# Reviewing a helical minibinder against an Actinomycetes ABC transporter

This site on an Actinomycetes ABC transporter poses a problem of mixed chemistry. A binder must cover exposed aromatic and aliphatic side chains, follow a stretch rich in alanine and glycine, and accommodate the charged groups around them. All structures and effects on binding described here come from computation, and none has been tested experimentally.

Target sequence: MPLELVFDRVGFAYGGTRERVIYRDVACRLAAGRLYAVMGPSGSGKTTLFRLITGELEPDTGTIELAGTGGARRVSQVYQDYRLVPYLSAVENVKLAQEFASAGGGVGTFPDAAALLGRLGLAGQADAAVSSLSGGEQQRVAIARALATAPQVLLADEPTGAVDEQATREIARRFAELAHDDGLLVLVATHDPVVAGYADVVLRIHDHDLVAEPSTAGAMTGGAQR

Starting binder, 83 residues: MRRRRRREEEEELLEALFELAYDVARLQNPDYTEEDYEAIREIARELRFDPDPDNEEEMARETKEKLDLFIEEFREYSERRRR

Co-folded model of the target and the binder:
């Protein structure tokens, strides 16, 4: 059975005296090997969705499962303003995630940290102090660190919000490659249609629902779709 | 003063690293509760350094040593948690 992230009638509201409904009866299946762009206005629930997927928040109703793994859930997240440890090299920063995962009881074989950096175009900078790297290079170190635990699902919350359009395209293309070449299930929360243009599926947050729309990626990248 | 400001920035970076440690721990252990996170937070508070801002090699060495200690304390916590 291929790996899928399954939402089964998921509802969630922030409770208390200011109850605020975010999701109502959400049902969808997200397949591994695809890049999903999660789109919606600010405050619509993009970050809440990621918190539900990681288990930081529990749905009020319904369930979220990573089917095809026997219940195990290996999810990593890339944050926009991650601060790397300045006294560690790029490769040492990447290995740090593996050390925490091993210490926490994580099992399995971790990819080689230098090889991950090489795949992100940083082979020559693996031993460089992170303070000597550009902002775009530092973000790629952060992506490598998120991959270092061999996740099945990769979540990225506004990963291009602090970079220019050229860097945005490069980062979005790399997320698509991770999905297609590595078979990861990749979700990117974004408001940027350039990023959405690289996605296989757009998941639009609308009226407390998460609605899958056919991707525009083929139209944008394949221009000749007449 | 520049040294004082640099030390403050390094403490902010260590707090950001602490947040990374929380994120990785949570993603690897989705059954952790708020009590578990508070215990991890308490372990991380022991990452406080007494750095010599004039010696970057010593700063790096001390940072690595404190991170190694944090990782070992977290490992011991995780092992006890399973029982």
């Amino acid at each position: 059975m291929p790996l899928e992230l399954v939402f089964d009638r998921v509802g969630f509201a922030y409770g208390g005296t200011r109850e605020r409904v975010i999701y109502r009866d959400v049902a969808c299946r997200l397949a591994a090997g695809r890049l999903y762009a999660v789109m919606g206005p600010s405050g619509s629930g993009k970050t809440t969705l990621f918190r539900l997927i990681t288990g930081e928040l529990e749905p009020d109703t319904g369930t979220i499962e990573l089917a095809g793994t026997g219940g195990a859930r290996r999810v990593s997240q890339v944050y926009q303003d991650y601060r790397l440890v300045p006294y560690l090299s790029a490769v040492e920063n990447v290995k740090l995630a593996q050390e925490f995962a091993s210490a926490g009881g994580g099992v399995g074989t971790f990819p080689d940290a230098a090889a991950l950096l090489g795949r992100l175009g940083l082979a020559g900078q693996a031993d460089a102090a992170v303070s000597s790297l550009s902002g775009g290079e530092q973000q790629r170190v952060a992506i490598a660190r998120a991959l270092a635990t061999a996740p099945q699902v990769l979540l990225a919350d506004e990963p291009t919000g602090a970079v220019d359009e050229q860097a945005t395209r490069e980062i979005a293309r790399r997320f698509a490659e991770l999905a297609h070449d590595d078979g990861l299930l990749v979700l990117v929360a974004t408001h940027d249609p350039v990023v959405a243009g690289y996605a296989d599926v757009v998941l639009r947050i609308h009226d407390h629902d998460l609605v899958a729309e056919p991707s525009t990626a083929g139209a944008m990248t394949g221009g000749a779709q007449r | 003063m520049r040294r004082r400001r640099r030390r403050e920035e390094e403490e902010e970076l260590l707090e950001a690293l602490f947040e990374l440690a929380y994120d990785v721990a949570r993603l690897q252990n989705p059954d952790y509760t708020e009590e578990d996170y508070e215990a991890i937070r308490e372990i991380a508070r022991e990452l406080r350094f007494d750095p010599d801002p004039d010696n970057e090699e010593e700063m790096a060495r001390e940072t690595k040593e404190k991170l190694d200690l944090f990782i070992e304390e977290f490992r011991e916590y995780s092992e006890r948690r399973r029982r």

The binder meets the target with its first and third helices. Binder Ala21, Val24, Phe70, Ile71 and Phe74 gather around target Phe100, while binder Asp23 hydrogen-bonds to target Tyr79 and binder Lys64 forms a salt bridge with target Glu92. Each round changes the best design so far, called the template, and is judged against it.

## Round 1: Leu13Ile + Leu20Trp

On the binder's first helix, Leu13 rests against target Pro86 and Leu20 against target Arg145. With both replaced, the modelled interaction is essentially unchanged, and the starting design remains the template.

Ile13 touches target Val85, Pro86 and Tyr87, while Trp20 spreads over target Leu96, Ala97, Phe100 and Arg145. There appears to be room for an indole here, but the wider contact brings the pair no predicted advantage.

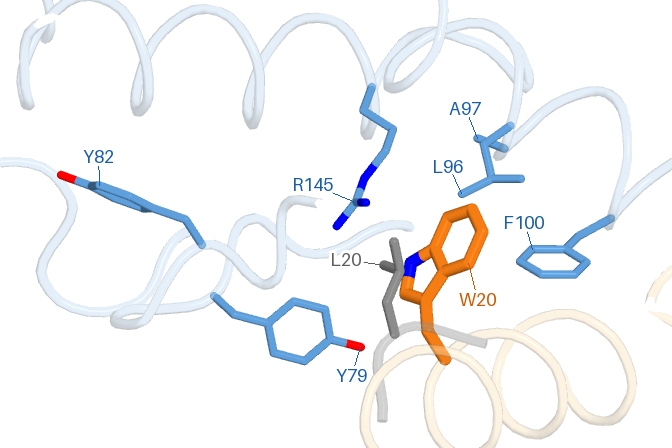
Leu20Trp near target Leu96, Ala97, Phe100 and Arg145, with the old side chain in gray, the new one in orange and target residues in blue. Throughout, dashed lines are the polar contacts of just the one model drawn; the text goes by what most predictions agree on, which may be fewer bonds.

## Round 2: Gln28Leu + Met59Ala

Binder Gln28, on the first helix, contacts target Ala101, and Met59, on the third, lies against target Tyr87. This pair outperforms the template in silico, and both changes are carried forward.

Leu28 keeps Ala101 and reaches target Gly104 and Gly106, while Ala59 still meets Tyr87. Elsewhere, binder Ala16 picks up target Val85, Leu20 adds target Ala97, and Leu27 trades target Thr54 for Arg74. Leucine may suit the alanine and glycine surface because it covers it without burying a polar amide, although either change could be responsible for the gain.

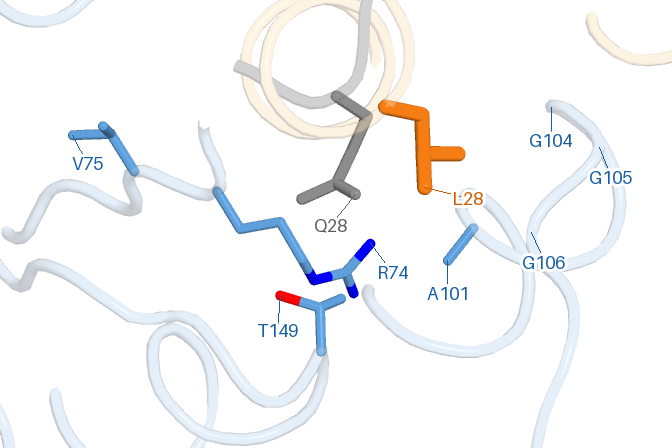
Gln28Leu beside target Ala101, Gly104, Gly105 and Gly106.

## Round 3: Arg26Asn + Thr63Trp

In the first helix, binder Arg26 hydrogen-bonds to the backbone of target Gly55 and leans on Glu56. Binder Thr63, in the third, only grazes the target loop from Val85 to Leu88. The modelled interaction gets much weaker, and the pair is dropped.

Asn26 bonds to the backbone of target Thr54, and Trp63 meets target Val85 and Tyr87. However, binder Ala16, Asp23 and Leu27 lose their packing against target Val85, Tyr79 and Ser76, respectively. One reading is that the bulky indole, the shorter residue at 26, or both disturb the seating of the first helix.

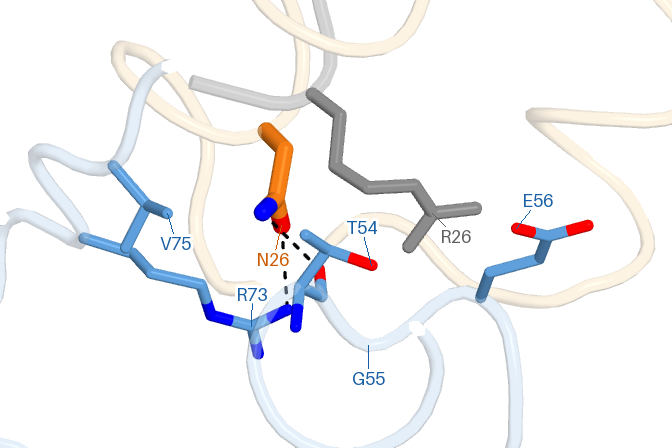
Arg26Asn with target Thr54, Gly55 and Glu56.

## Round 4: Ile43Leu

Ile43 sits in the binder's second helix and makes no lasting contact with the target. Exchanging it for its isomer strengthens the modelled interaction, so Leu43 joins the template.

Leu43 also stays off the target. Binder Arg26 gains a hydrogen bond to the backbone of target Thr54, and binder Glu19 loses its packing against target Arg83. These shifts do not clearly explain the gain. Leucine favors helices more than the beta-branched isoleucine does, so it may help by supporting the binder's fold.

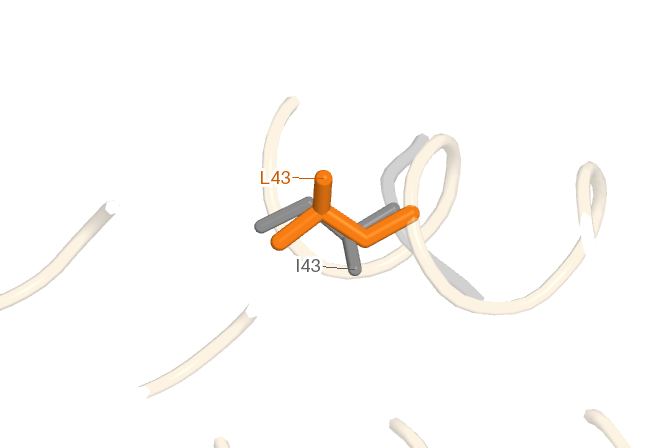
Ile43Leu, with no target residue near enough to be drawn.

## Round 5: Leu27Arg

Binder Leu27 extends from the first helix onto target Arg74, Val75, Ser76 and Thr149. The arginine variant underperforms in silico, and leucine stays.

Arg27 keeps Val75 and Ser76 and hydrogen-bonds to the latter, but gives up Arg74 and Thr149. Binder Leu20 also loses target Ala97, while binder Arg26 gains a bond to the target Gly55 backbone. The new hydrogen bonds probably fail to repay the lost nonpolar cover and the cost of placing a positive charge near target Arg74.

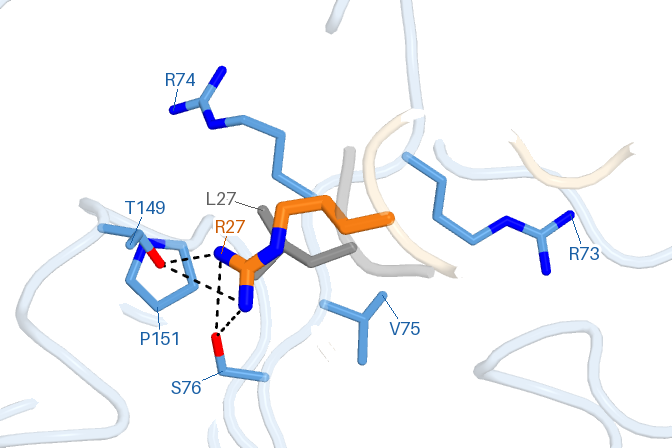
Leu27Arg facing target Arg74, Val75, Ser76 and Thr149.

## Round 6: Ala16Leu + Arg26Leu

Both changes fall on the first helix, where Ala16 touches target Val85 and Arg26 bonds to the target Thr54 backbone. Together they weaken the modelled interaction, and neither is kept.

Leu16 reaches target Arg83 as well as Val85, Leu26 lies against target Glu56, and binder Asp23 gains a salt bridge to Arg83. Meanwhile, binder Leu20 loses target Leu96 and Ala97, and binder Val24 also loses Ala97. The cost plausibly comes from this looser central packing, or from the hydrogen bond that a leucine side chain cannot make.

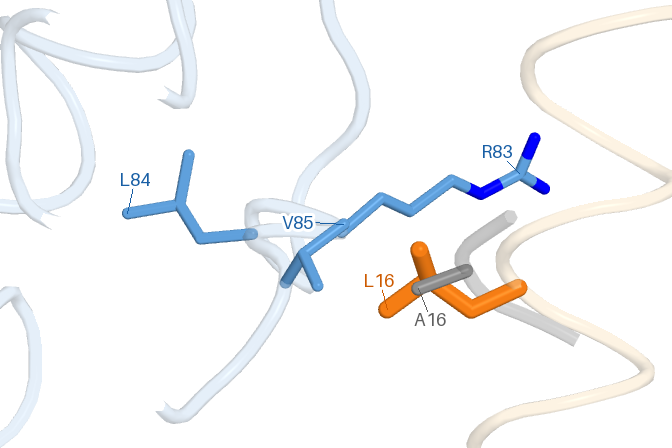
Ala16Leu next to target Arg83, Leu84 and Val85.

## Round 7: Leu17Trp

Leu17, on the binder's first helix, sits against target Val85. Tryptophan here underperforms the template in silico by a wide margin and is discarded.

Trp17 still touches Val85, and binder Glu19 regains packing against target Arg83, so the contacts do not account for the loss. The large ring may fit poorly in a space shaped partly by the binder's own helices.

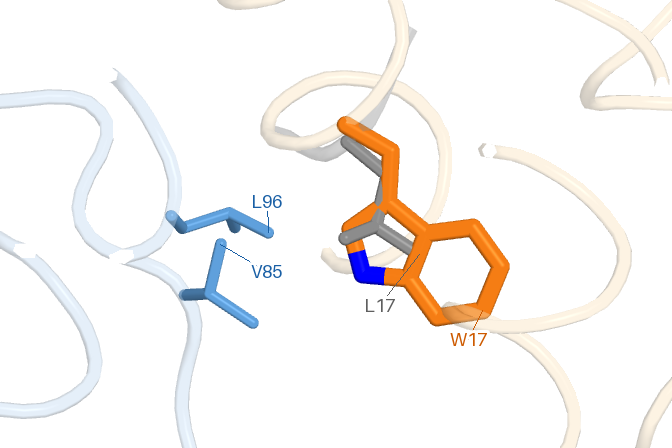
Leu17Trp with target Val85 and Leu96.

## Round 8: Leu17Met + Phe74Trp

Binder Leu17 contacts target Val85, while Phe74, on the third helix, covers target Phe100, Ala103 and Gly104. The result is a far weaker modelled interaction, and the template stands.

Met17 leaves Val85 and only brushes Phe100. Trp74 retains Ala103 and Gly104 but exchanges packing against Phe100 for a hydrogen bond to its backbone. Binder Val24 loses target Ala97, Leu28 loses target Gly106, and Arg26 loses its bond to target Thr54. Such scattered losses suggest a shifted fit, which either change could cause.

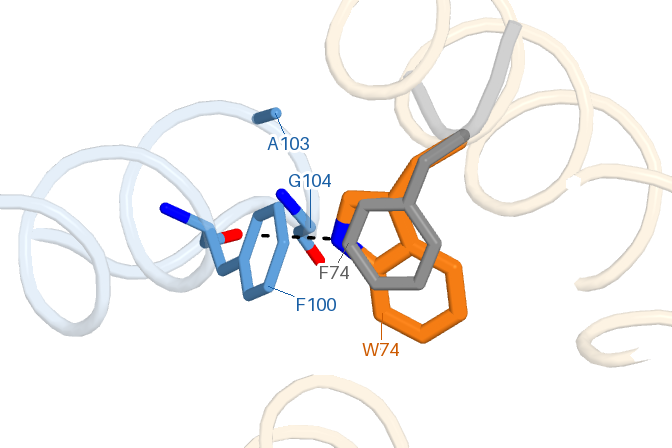
Phe74Trp beside target Phe100, Ala103 and Gly104.

## Round 9: Ala25Leu

Binder Ala25 lies on the first helix without consistently touching the target. With leucine in its place, the modelled interaction weakens sharply, so alanine is retained.

Leu25 makes no stable target contact either, and binder Ser78 gains a hydrogen bond to the target Gly104 backbone. The interface offers no explanation, though crowding within the binder is a possibility.

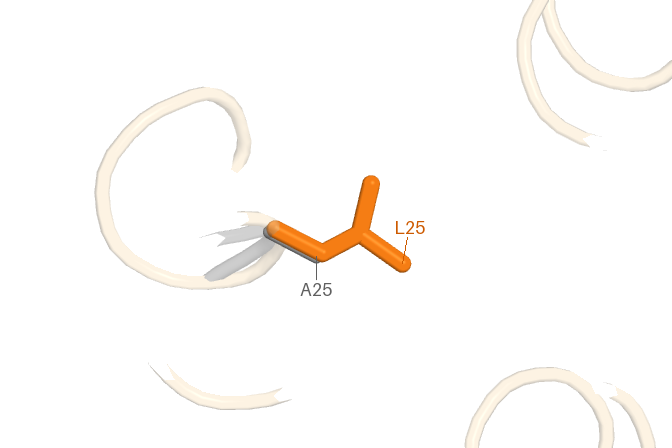
Ala25Leu, which has no target residue close enough to show.

## Round 10: Ala59Gly + Ala60Phe

These neighboring alanines on the binder's third helix both touch target Tyr87. The double change underperforms in silico and is set aside.

Phe60 maintains contact with Tyr87, whereas Gly59 loses it. Farther away, binder Arg26 gains packing and a backbone hydrogen bond at target Gly55. Glycine removes a contacting methyl group and tends to loosen helices, which may matter, but its effect cannot be separated from that of the added ring.

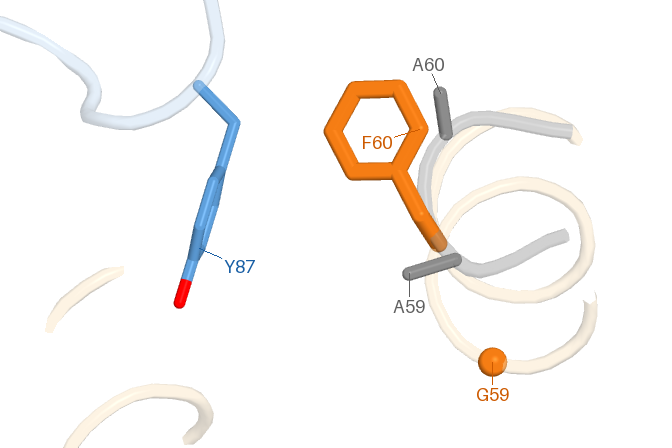
Ala59Gly + Ala60Phe at target Tyr87, with the old binder laid onto the new pose.

## Round 11: Asp23Glu + Leu27Phe

On the first helix, Asp23 rests against target Tyr79 and hydrogen-bonds to it, while Leu27 covers target Arg74, Val75, Ser76 and Thr149. In silico the variant is about level with the template, which stays as it is.

Glu23 preserves both interactions with Tyr79, and Phe27 swaps Ser76 for target Pro151. Binder Leu13 gains target Tyr87, and binder Phe74 loses target Gly104. Each change conserves the character of its position, acidic or hydrophobic, which may be why the pair is tolerated.

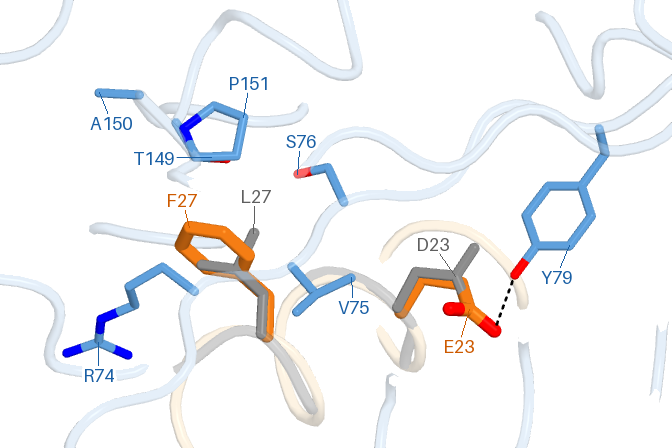
Asp23Glu + Leu27Phe with target Arg74, Val75, Ser76, Tyr79, Thr149 and Pro151.

## Round 12: Phe70Leu

Binder Phe70, on the third helix, lies against target Phe100. The modelled interaction gets weaker with leucine, and the change is not adopted.

Leu70 still reaches Phe100, and no other contact changes. The aromatic ring likely offers a broader, better matched surface than the smaller aliphatic side chain.

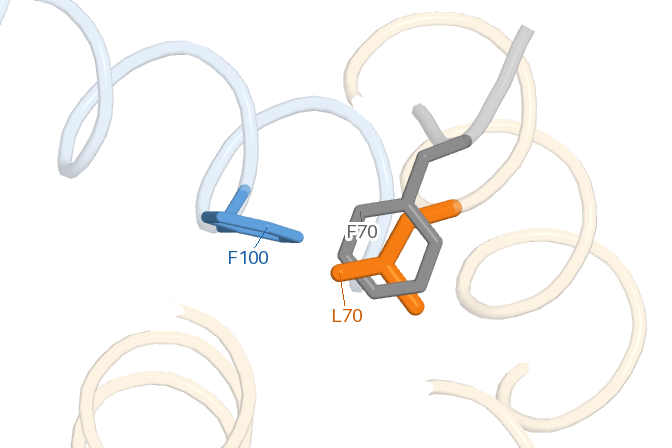
Phe70Leu opposite target Phe100.

## Round 13: Arg26Ala + Thr63Val

In the template, binder Arg26 bonds to the target Thr54 backbone and binder Thr63 contacts target Leu88. This combination underperforms heavily in silico and goes no further.

Ala26 only skims target Thr54 and Arg73, and Val63 meets target Tyr87 in place of Leu88. Binder Val24 loses target Ala97 and Leu27 loses target Ser76, although Glu19 gains packing against target Arg83. The missing hydrogen bond is a plausible contributor, as is the loss of threonine's hydroxyl.

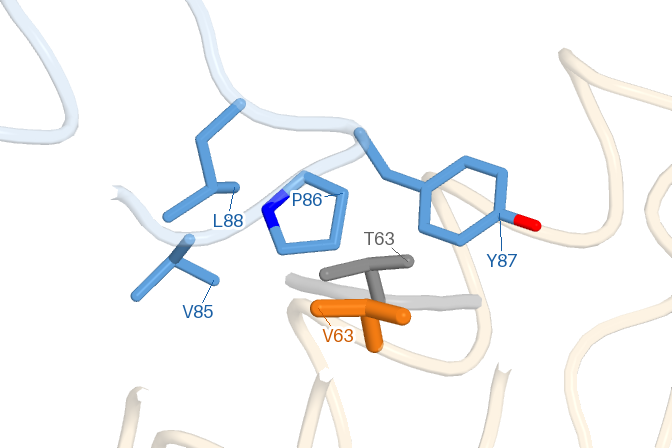
Thr63Val alongside target Val85, Pro86, Tyr87 and Leu88.

## Round 14: Leu17Tyr + Arg26Asn

Binder Leu17 leans on target Val85, and Arg26 supplies the hydrogen bond to the target Thr54 backbone. Replacing both makes the modelled interaction much weaker, leaving the template in place.

Tyr17 stays on Val85, Asn26 scarcely reaches Thr54, and binder Ser78 gains a bond to the target Gly104 backbone. A poorly fitting ring at 17 and insufficient reach at 26 would both agree with earlier rounds, but their shares are unknown.

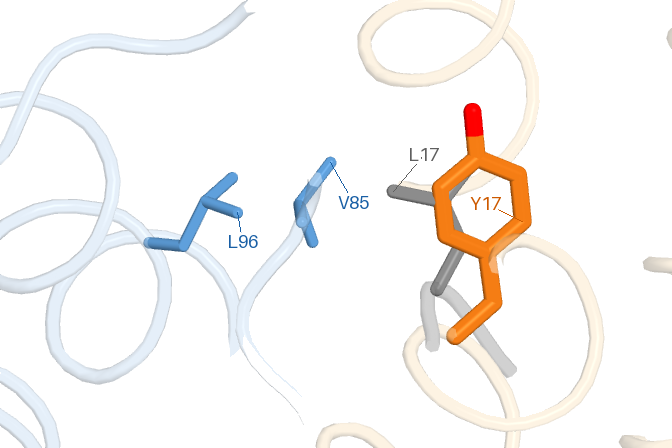
Leu17Tyr near target Val85 and Leu96.

## Round 15: Leu20Ile + Ala59Phe

Binder Leu20 nestles among target Leu96, Ala97, Phe100 and Arg145, and Ala59 touches target Tyr87. The variant underperforms the template in silico and is not carried forward.

Ile20 loses Ala97, while Phe59 remains on Tyr87. Binder Ala16, Pro51 and Lys64 lose their packing against target Val85, Tyr87 and Leu88, respectively. Bulk at 59 may hold the binder away from this loop, and isoleucine's branching may fill the central patch less well.

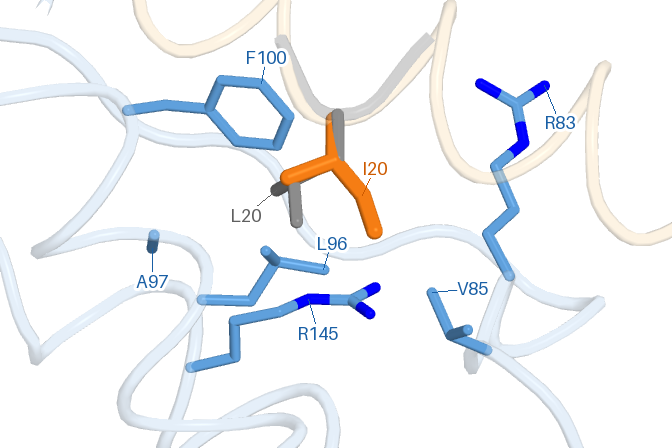
Leu20Ile among target Leu96, Ala97, Phe100 and Arg145.

## The resulting design: Gln28Leu + Ile43Leu + Met59Ala

The best design is the template established in round 4. It far outperforms the starting binder in silico, and its interface is predicted with confidence.

Final sequence: MRRRRRREEEEELLEALFELAYDVARLLNPDYTEEDYEAIRELARELRFDPDPDNEEEAARETKEKLDLFIEEFREYSERRRR

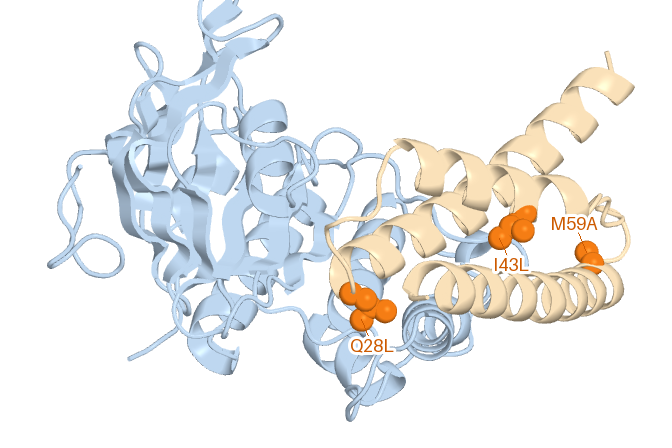
The whole final complex, with the target in pale blue, the binder in pale orange and the side chains that differ from the start as orange spheres.

## What this target wants from a binder

The predictions favor a hydrophobic center around target Leu96, Ala97 and Phe100, supplied by binder Leu20, Ala21, Val24, Leu67, Phe70, Ile71 and Phe74. Single changes support phenylalanine over leucine at binder position 70, leucine over arginine at 27, and leucine over tryptophan at 17. Leucine at 28, against the target's glycine-rich stretch, and alanine at 59, against target Tyr87, are favored as a pair.

At the polar rim, the favored model has an acidic residue at binder position 23 bonding to target Tyr79, with salt bridges from binder Glu19 to target Arg83 and from binder Lys64 to target Glu92. Binder Arg26 reaches the target backbone, and every variant lacking it has a weaker modelled interaction, although each also carries a second change.

The predictions argue against added bulk at binder positions 17 and 25 and, less directly, at 59 and 63. They also favor leucine at 43 and alanine at 25, though neither steadily touches the target, so the binder's own fold probably deserves as much care as any new contact.